# Fitting a minibinder to an orchid lipid-transfer protein

The surface covered on this target, a non-specific lipid-transfer protein from Orchidaceae, is a largely helical, nonpolar patch. It runs from a proline past a glycine to a cluster of leucines with a polar rim, and a methionine-bearing segment lies alongside.

Target sequence: MPRASAAAMVAIVVVATLTSPPAGEALLTCPEVIGGYFLACLLYLQSGGPIPSACCRGLTNLLAAAQATVDRRAACSCLEMAVRGATEEVLRRAGLLPDRCNLSLPFVISPSTDCSL

Starting 66-residue binder: EEVEEDVEEMLREYAKKSKNPDKKKIENLRKIMFKFLEMFKDNPEEYEFLKRSFEKFLEEEAEEEQ

Computed backbone of the complex, before any changes:
Amino acid sequence: MPRASAAAMVAIVVVATLTSPPAGEALLTCPEVIGGYFLACLLYLQSGGPIPSACCRGLTNLLAAAQATVDRRAACSCLEMAVRGATEEVLRRAGLLPDRCNLSLPFVISPSTDCSL
Amino acid sequence: EEVEEDVEEMLREYAKKSKNPDKKKIENLRKIMFKFLEMFKDNPEEYEFLKRSFEKFLEEEAEEEQ
């Protein structure tokens, strides 16, 4: 068996791909935040009355889904957009949600919130 | 327009299924649904996702109001 071959070790792989690393890309979209998590709260904000348990559950689930910093910023931006142009009464109700749901939100639900933090 | 028609169709279906539809609740739902569907009307995938989310929410609300 006289097979002894020197392996050619010429492999210069220069792969400059346009596929950016997934770091920094949010998984949450605004339709998901608004329709999937925040909808029961939106109805409460508009109508008043008692806070539905579905609203507090939705916020809890949103916080669980927004653990990565990029997702937290996306959720913040979507909720900021969702309350843009809201009345003072709607904004007052929004400000009460964390305490009334026993939640610690990392941002304020307000049209003036800085979501880059 | 198309967003308005989608909103009214969803609310019509909700009112059929609810035993005691509240007109004030329906008007508040109309405002919310129109605002957000209009916001995404130029992105078909996001529009359809949100529309389906509203349909699911309305079905659950109607079931609770039986």

The binder's second helix lies against target Ile34, Leu42, Leu43, Gln46 and the segment around Met81. Its third helix covers target Pro31, Gly35 and Leu39. All structures here are modelled, so every effect on binding is a prediction rather than a measurement. Each step mutates the best design so far, and residues are the binder's unless assigned to the target.

## Step 1

What happens on changing Lys25 to Leu in the second helix and Glu46 to Arg in the third?

The pair is predicted to diminish binding sharply and is dropped. Leu25 rests against target Leu43, which the lysine only grazes, and Arg46 keeps the contact with target Pro31. Elsewhere, Lys35 loses its hydrogen bond to the backbone of target Arg84. That loss may contribute, but neither mutation can be singled out.

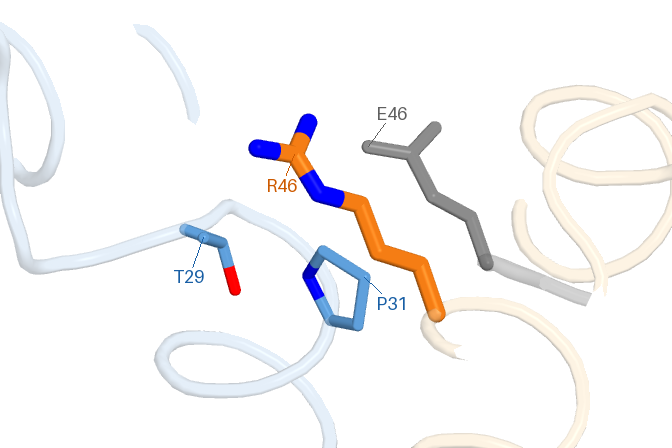
Glu46 to Arg near target Thr29 and Pro31, with the old side chain gray, the new one orange and target residues blue. Dashes in these pictures mark polar contacts in a single prediction; the description keeps to bonds found in a majority of the models.

## Step 2

How does the design fare with Asn28 to Leu, Ile32 to Val, Leu50 to Tyr and Phe57 to Leu?

It comes out far behind in the prediction, and the starting design stays. The variant cannot be placed reliably, so its contacts are unknown. Valine might underfill the space by target Leu42 and Leu43, or tyrosine might crowd target Pro31.

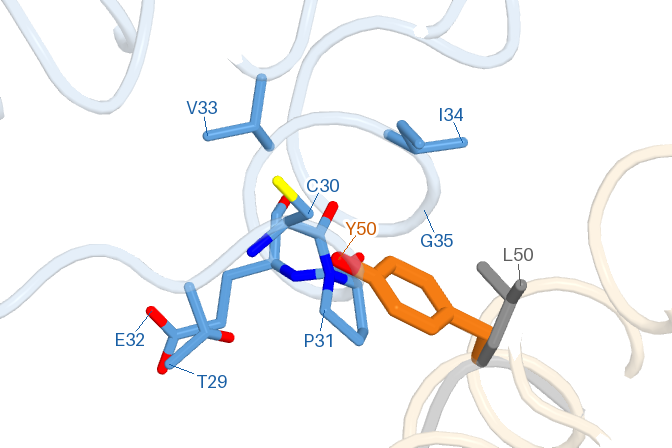
Leu50 to Tyr, overlaid on the earlier design's pose, beside target residues Thr29 through Gly35.

## Step 3

What does Asn28 to Ala do alone?

Predicted binding is about level, and the mutation is not kept. Alanine meets target Gln46 as asparagine does, suggesting that this second-helix position does not need an amide.

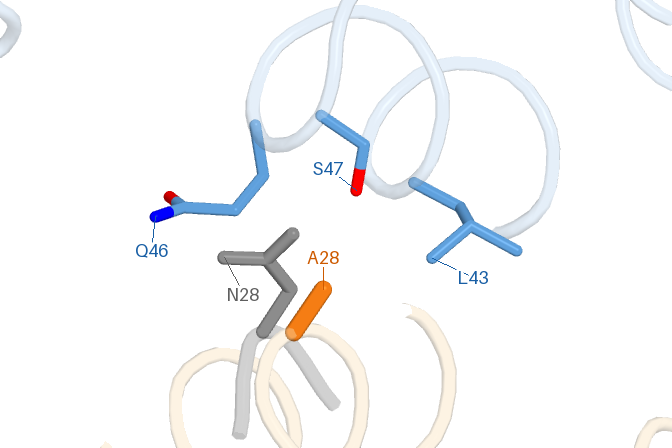
Asn28 to Ala with target Leu43, Gln46 and Ser47.

## Step 4

What if Asn28 to Ala comes with Lys24 to Arg, Lys31 to Ile and Glu46 to His?

This combination is predicted to boost binding, and all four mutations carry forward. Ile31 settles against target Gln46, which Lys31 hardly reaches, and Arg24 now brushes target Ser47. Ala28 stays on target Gln46, and His46 on target Pro31. Since Ala28 alone is neutral, the gain probably involves the other mutations, perhaps through closer packing at the polar rim.

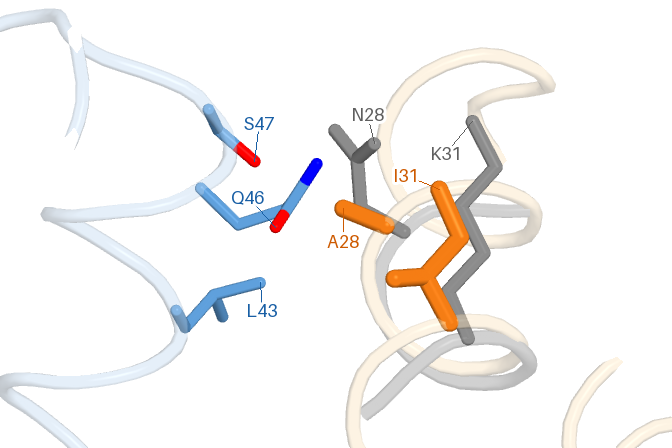
Asn28 to Ala and Lys31 to Ile near target Leu43, Gln46 and Ser47.

## Step 5

What is the effect of Phe57 to Leu in the third helix?

The variant comes out ahead in the prediction and becomes the best design so far. Phenylalanine spans target Leu39, Ala40 and Leu43, whereas leucine keeps only Leu39. However, Ala28 now reaches target Ser47 and Glu61 reaches target Leu43, so the smaller side chain may let the helices seat better. The same mutation appears in step 2, showing how a group can conceal a useful change.

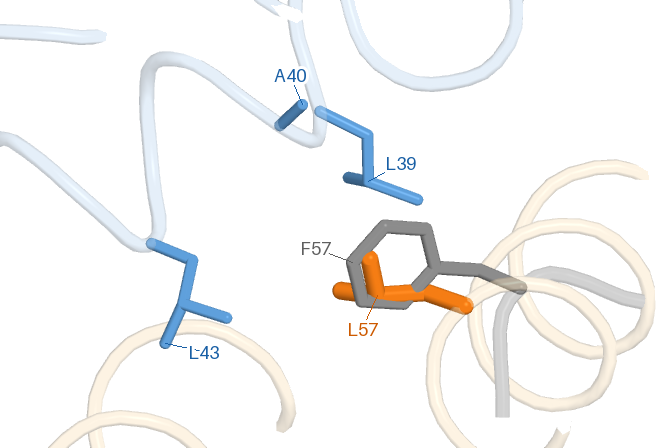
Phe57 to Leu beside target Leu39, Ala40 and Leu43.

## Step 6

How does the second helix respond to Leu29 to Lys and Lys35 to Pro?

Predicted binding diminishes greatly, and both are discarded. Lys29 only skims target Leu43, where leucine sits firmly, and Pro35 loses the hydrogen bonds to the backbone of target Ala82 and Arg84. Leu57 gains target Leu43, but Ala28, Ile31 and Leu50 each give up packing. Proline lacks a backbone amide hydrogen and may also distort the helix.

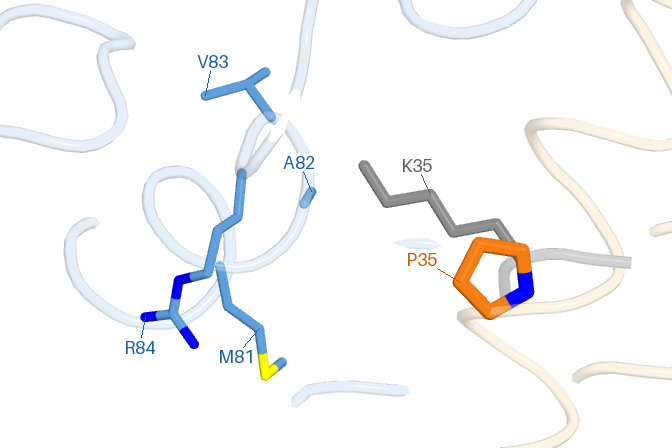
Lys35 to Pro with target Met81, Ala82, Val83 and Arg84.

## Step 7

What follows from Leu29 to Gly together with Phe40 to Trp?

The prediction is roughly unchanged, so neither is adopted. Glycine nearly loses target Leu43, while tryptophan extends beyond target Cys30 and Pro31 to Ile34 and Met81. Ser53 gains a hydrogen bond to target Gly35 and Leu57 packs more widely, but Leu50 leaves target Ile34. Gains and losses may cancel.

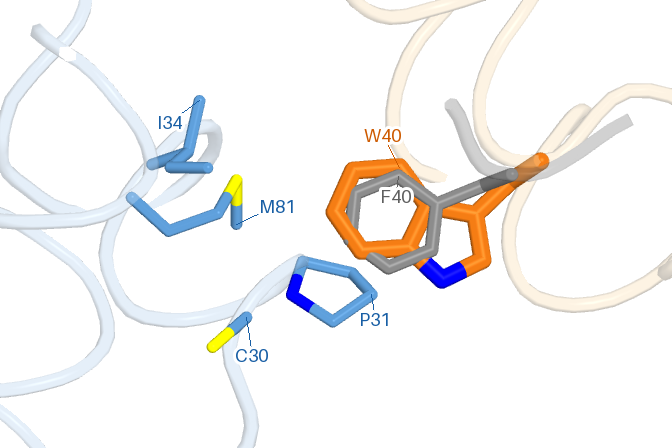
Phe40 to Trp among target Cys30, Pro31, Ile34 and Met81.

## Step 8

Where does Lys25 to Gln leave the design?

It falls far behind in the prediction, and lysine stays. Glutamine lies more fully against target Leu43, so the contacts do not explain the loss. Both this mutation and the leucine in step 1 remove a positive charge at position 25, which hints that the charge matters.

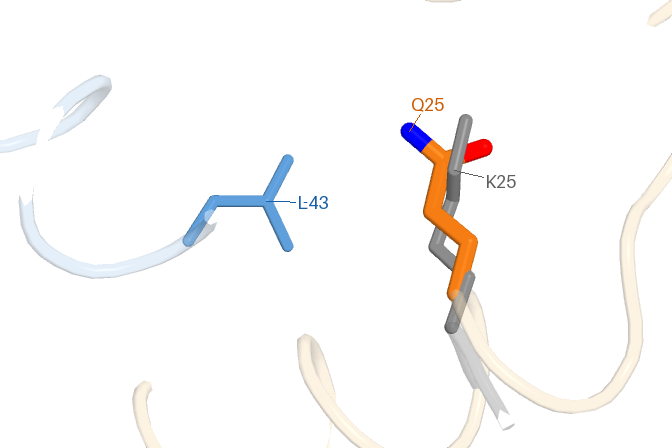
Lys25 to Gln beside target Leu43.

## Step 9

What comes of Lys35 to Leu and His46 to Leu?

Together they are predicted to diminish binding severely and are set aside. No dependable bound arrangement emerges. A leucine side chain cannot donate lysine's hydrogen bonds to the backbone of target Ala82 and Arg84, a plausible cause, although replacing histidine beside target Pro31 could also matter.

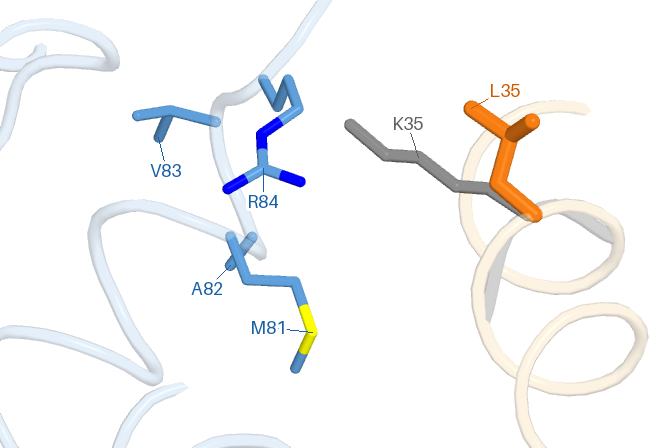
Lys35 to Leu, overlaid on the earlier design's pose, near target Met81 through Arg84.

## Step 10

How do Glu1 to Ser, at the chain's tip, and Leu50 to Met, in the third helix, affect the design?

They boost predicted binding, and both carry forward. Position 1 has no lasting target contact either way. Leu50 touches target Pro31 and Ile34, whereas Met50 touches target Pro31 and Gly35, and Phe40 picks up target Ile34. Flexible, unbranched methionine may suit the shallow surface by the glycine, though its effect is not isolated.

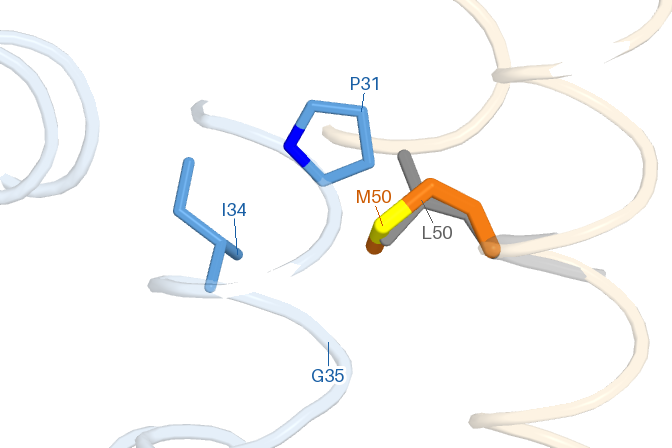
Leu50 to Met with target Pro31, Ile34 and Gly35.

## Step 11

What results from combining Ile32 to Val, Lys35 to Pro, Met39 to Val and Leu57 to Ile?

The variant comes out far behind in the prediction and is dropped. Its position on the target is too uncertain to read contacts. Proline again removes the lysine's hydrogen-bonding group, and the shorter valines might pull back from target Leu42, Leu43 and Met81. Each mutation's share is unknown.

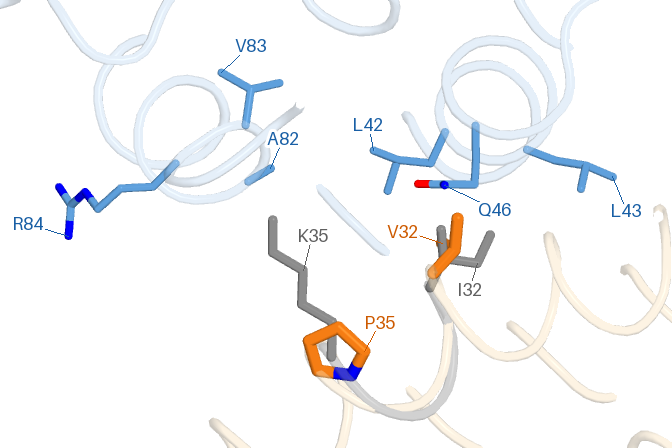
Ile32 to Val and Lys35 to Pro, overlaid on the earlier design's pose, near target Leu42, Leu43, Gln46, Ala82 and Arg84.

## Step 12

What do Glu27 to Lys and Ile32 to Leu do in the second helix?

Predicted binding holds about steady, and neither is retained. Position 27 has no consistent target contact with either charge. Leucine covers target Leu42, Leu43 and Gln46 as isoleucine does, while Lys25 gains packing against target Leu43 and Ile31 loses it against target Gln46.

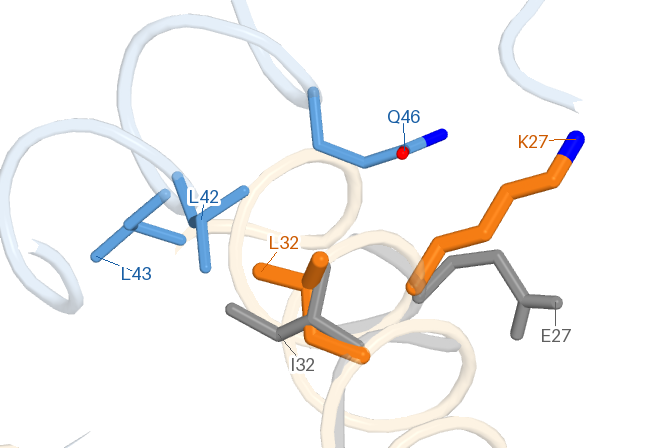
Ile32 to Leu and Glu27 to Lys, with target Leu42, Leu43 and Gln46.

## Step 13

How does Ile32 to Leu fare by itself?

It roughly ties with the best design so far in the prediction, so isoleucine remains. The contact shifts of step 12 recur, and Leu57 also reaches target Ala40. This site appears to accept either of these equally sized nonpolar side chains.

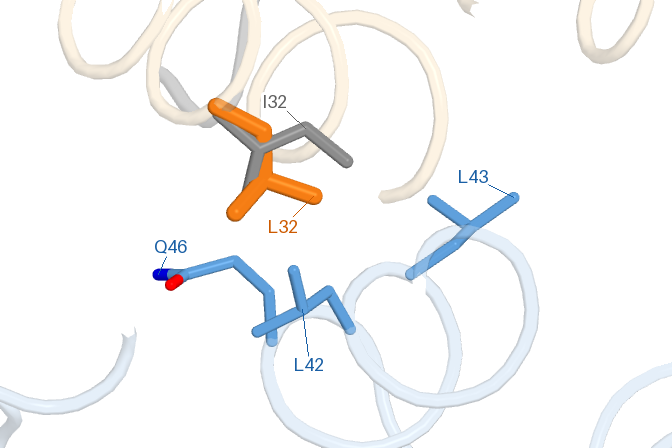
Ile32 to Leu against target Leu42, Leu43 and Gln46.

## Step 14

What happens with Ser53 to Val in the third helix?

The mutation is predicted to diminish binding and is not kept. In the best design so far, serine sits on target Gly35 and hydrogen-bonds to its backbone. Valine adds contact with target Leu39 but has no hydroxyl for that bond. Ala28 also parts from target Ser47, and Glu61 from target Leu43, suggesting that the added bulk shifts the binder.

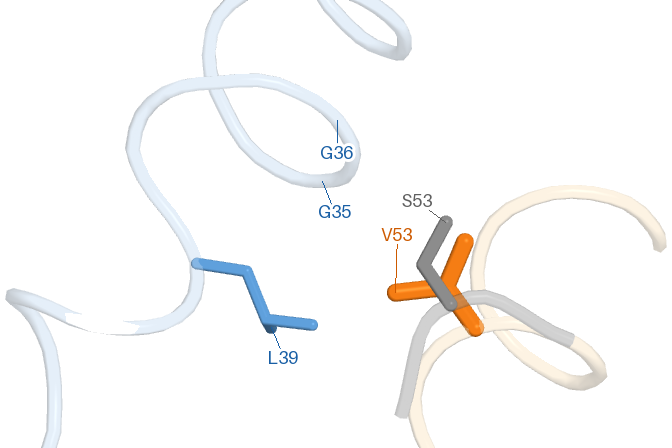
Ser53 to Val beside target Gly35, Gly36 and Leu39.

## Step 15

How does the design respond to Phe34 to Arg in the second helix?

The prediction hardly moves, and phenylalanine stays. Neither side chain engages the target steadily, which probably explains why such a large chemical change is tolerated.

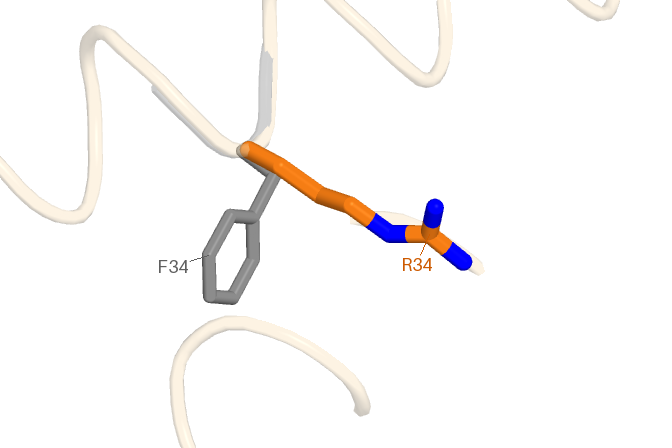
Phe34 to Arg, with no target residue near enough to be drawn.

## Step 16

What is the effect of Met50 to Lys?

Predicted binding diminishes steeply, so methionine is retained. The variant has no trustworthy placement on the target. Lysine is long and flexible like methionine, but it would bring a charge against target Pro31 and Gly35, where shedding water is probably costly.

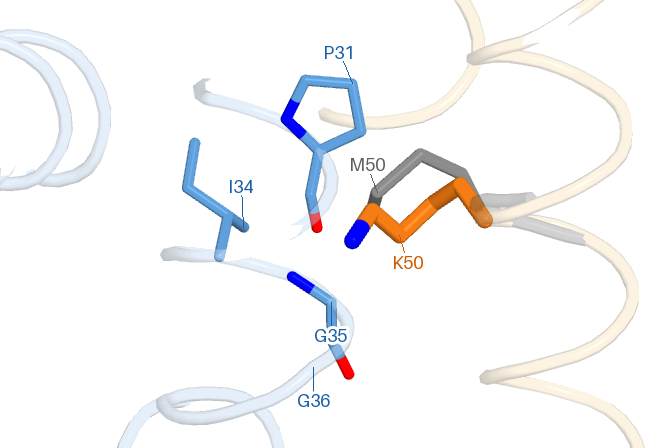
Met50 to Lys, overlaid on the earlier design's pose, near target Pro31, Ile34, Gly35 and Gly36.

## What this target wants

The best design overall combines the mutations of steps 4, 5 and 10 and comes out far ahead of the start in the prediction, with a confidently modelled interface.

Final sequence: SEVEEDVEEMLREYAKKSKNPDKRKIEALRIIMFKFLEMFKDNPEHYEFMKRSFEKLLEEEAEEEQ

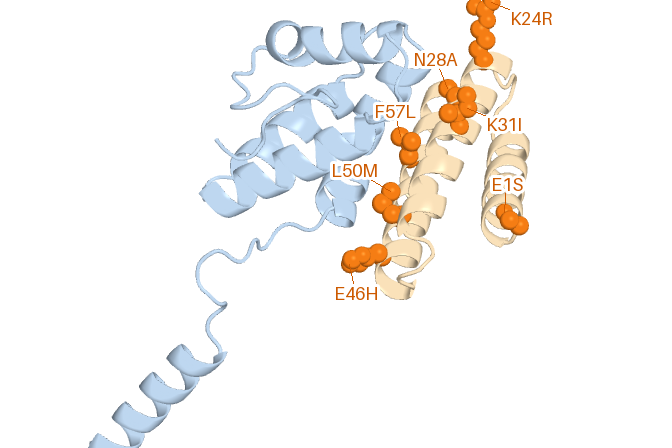
The whole final complex, with the target pale blue, the binder pale orange and side chains that differ from the start as orange spheres.

The predictions favor a mostly nonpolar face across two helices. Leu29, Ile32, Phe36, Met39 and Phe40 cover the patch formed by target Ile34, Leu42, Leu43 and Met81. His46, Phe49 and Met50 gather around target Pro31, while Phe54 and Leu57 meet target Leu39. Position 32 accepts isoleucine or leucine, and position 57 does better with leucine than phenylalanine. Ile31, His46 and Met50 belong to favorable combinations, without individual proof of benefit.

The predictions also favor keeping selected polar residues: a small hydrogen-bonding serine at 53, lysine at 25, and probably lysine at 35 for the target backbone at Ala82 and Arg84, although that lysine is only ever changed alongside other residues. They argue against lysine at 50, valine at 53 and, less directly, proline within the second helix.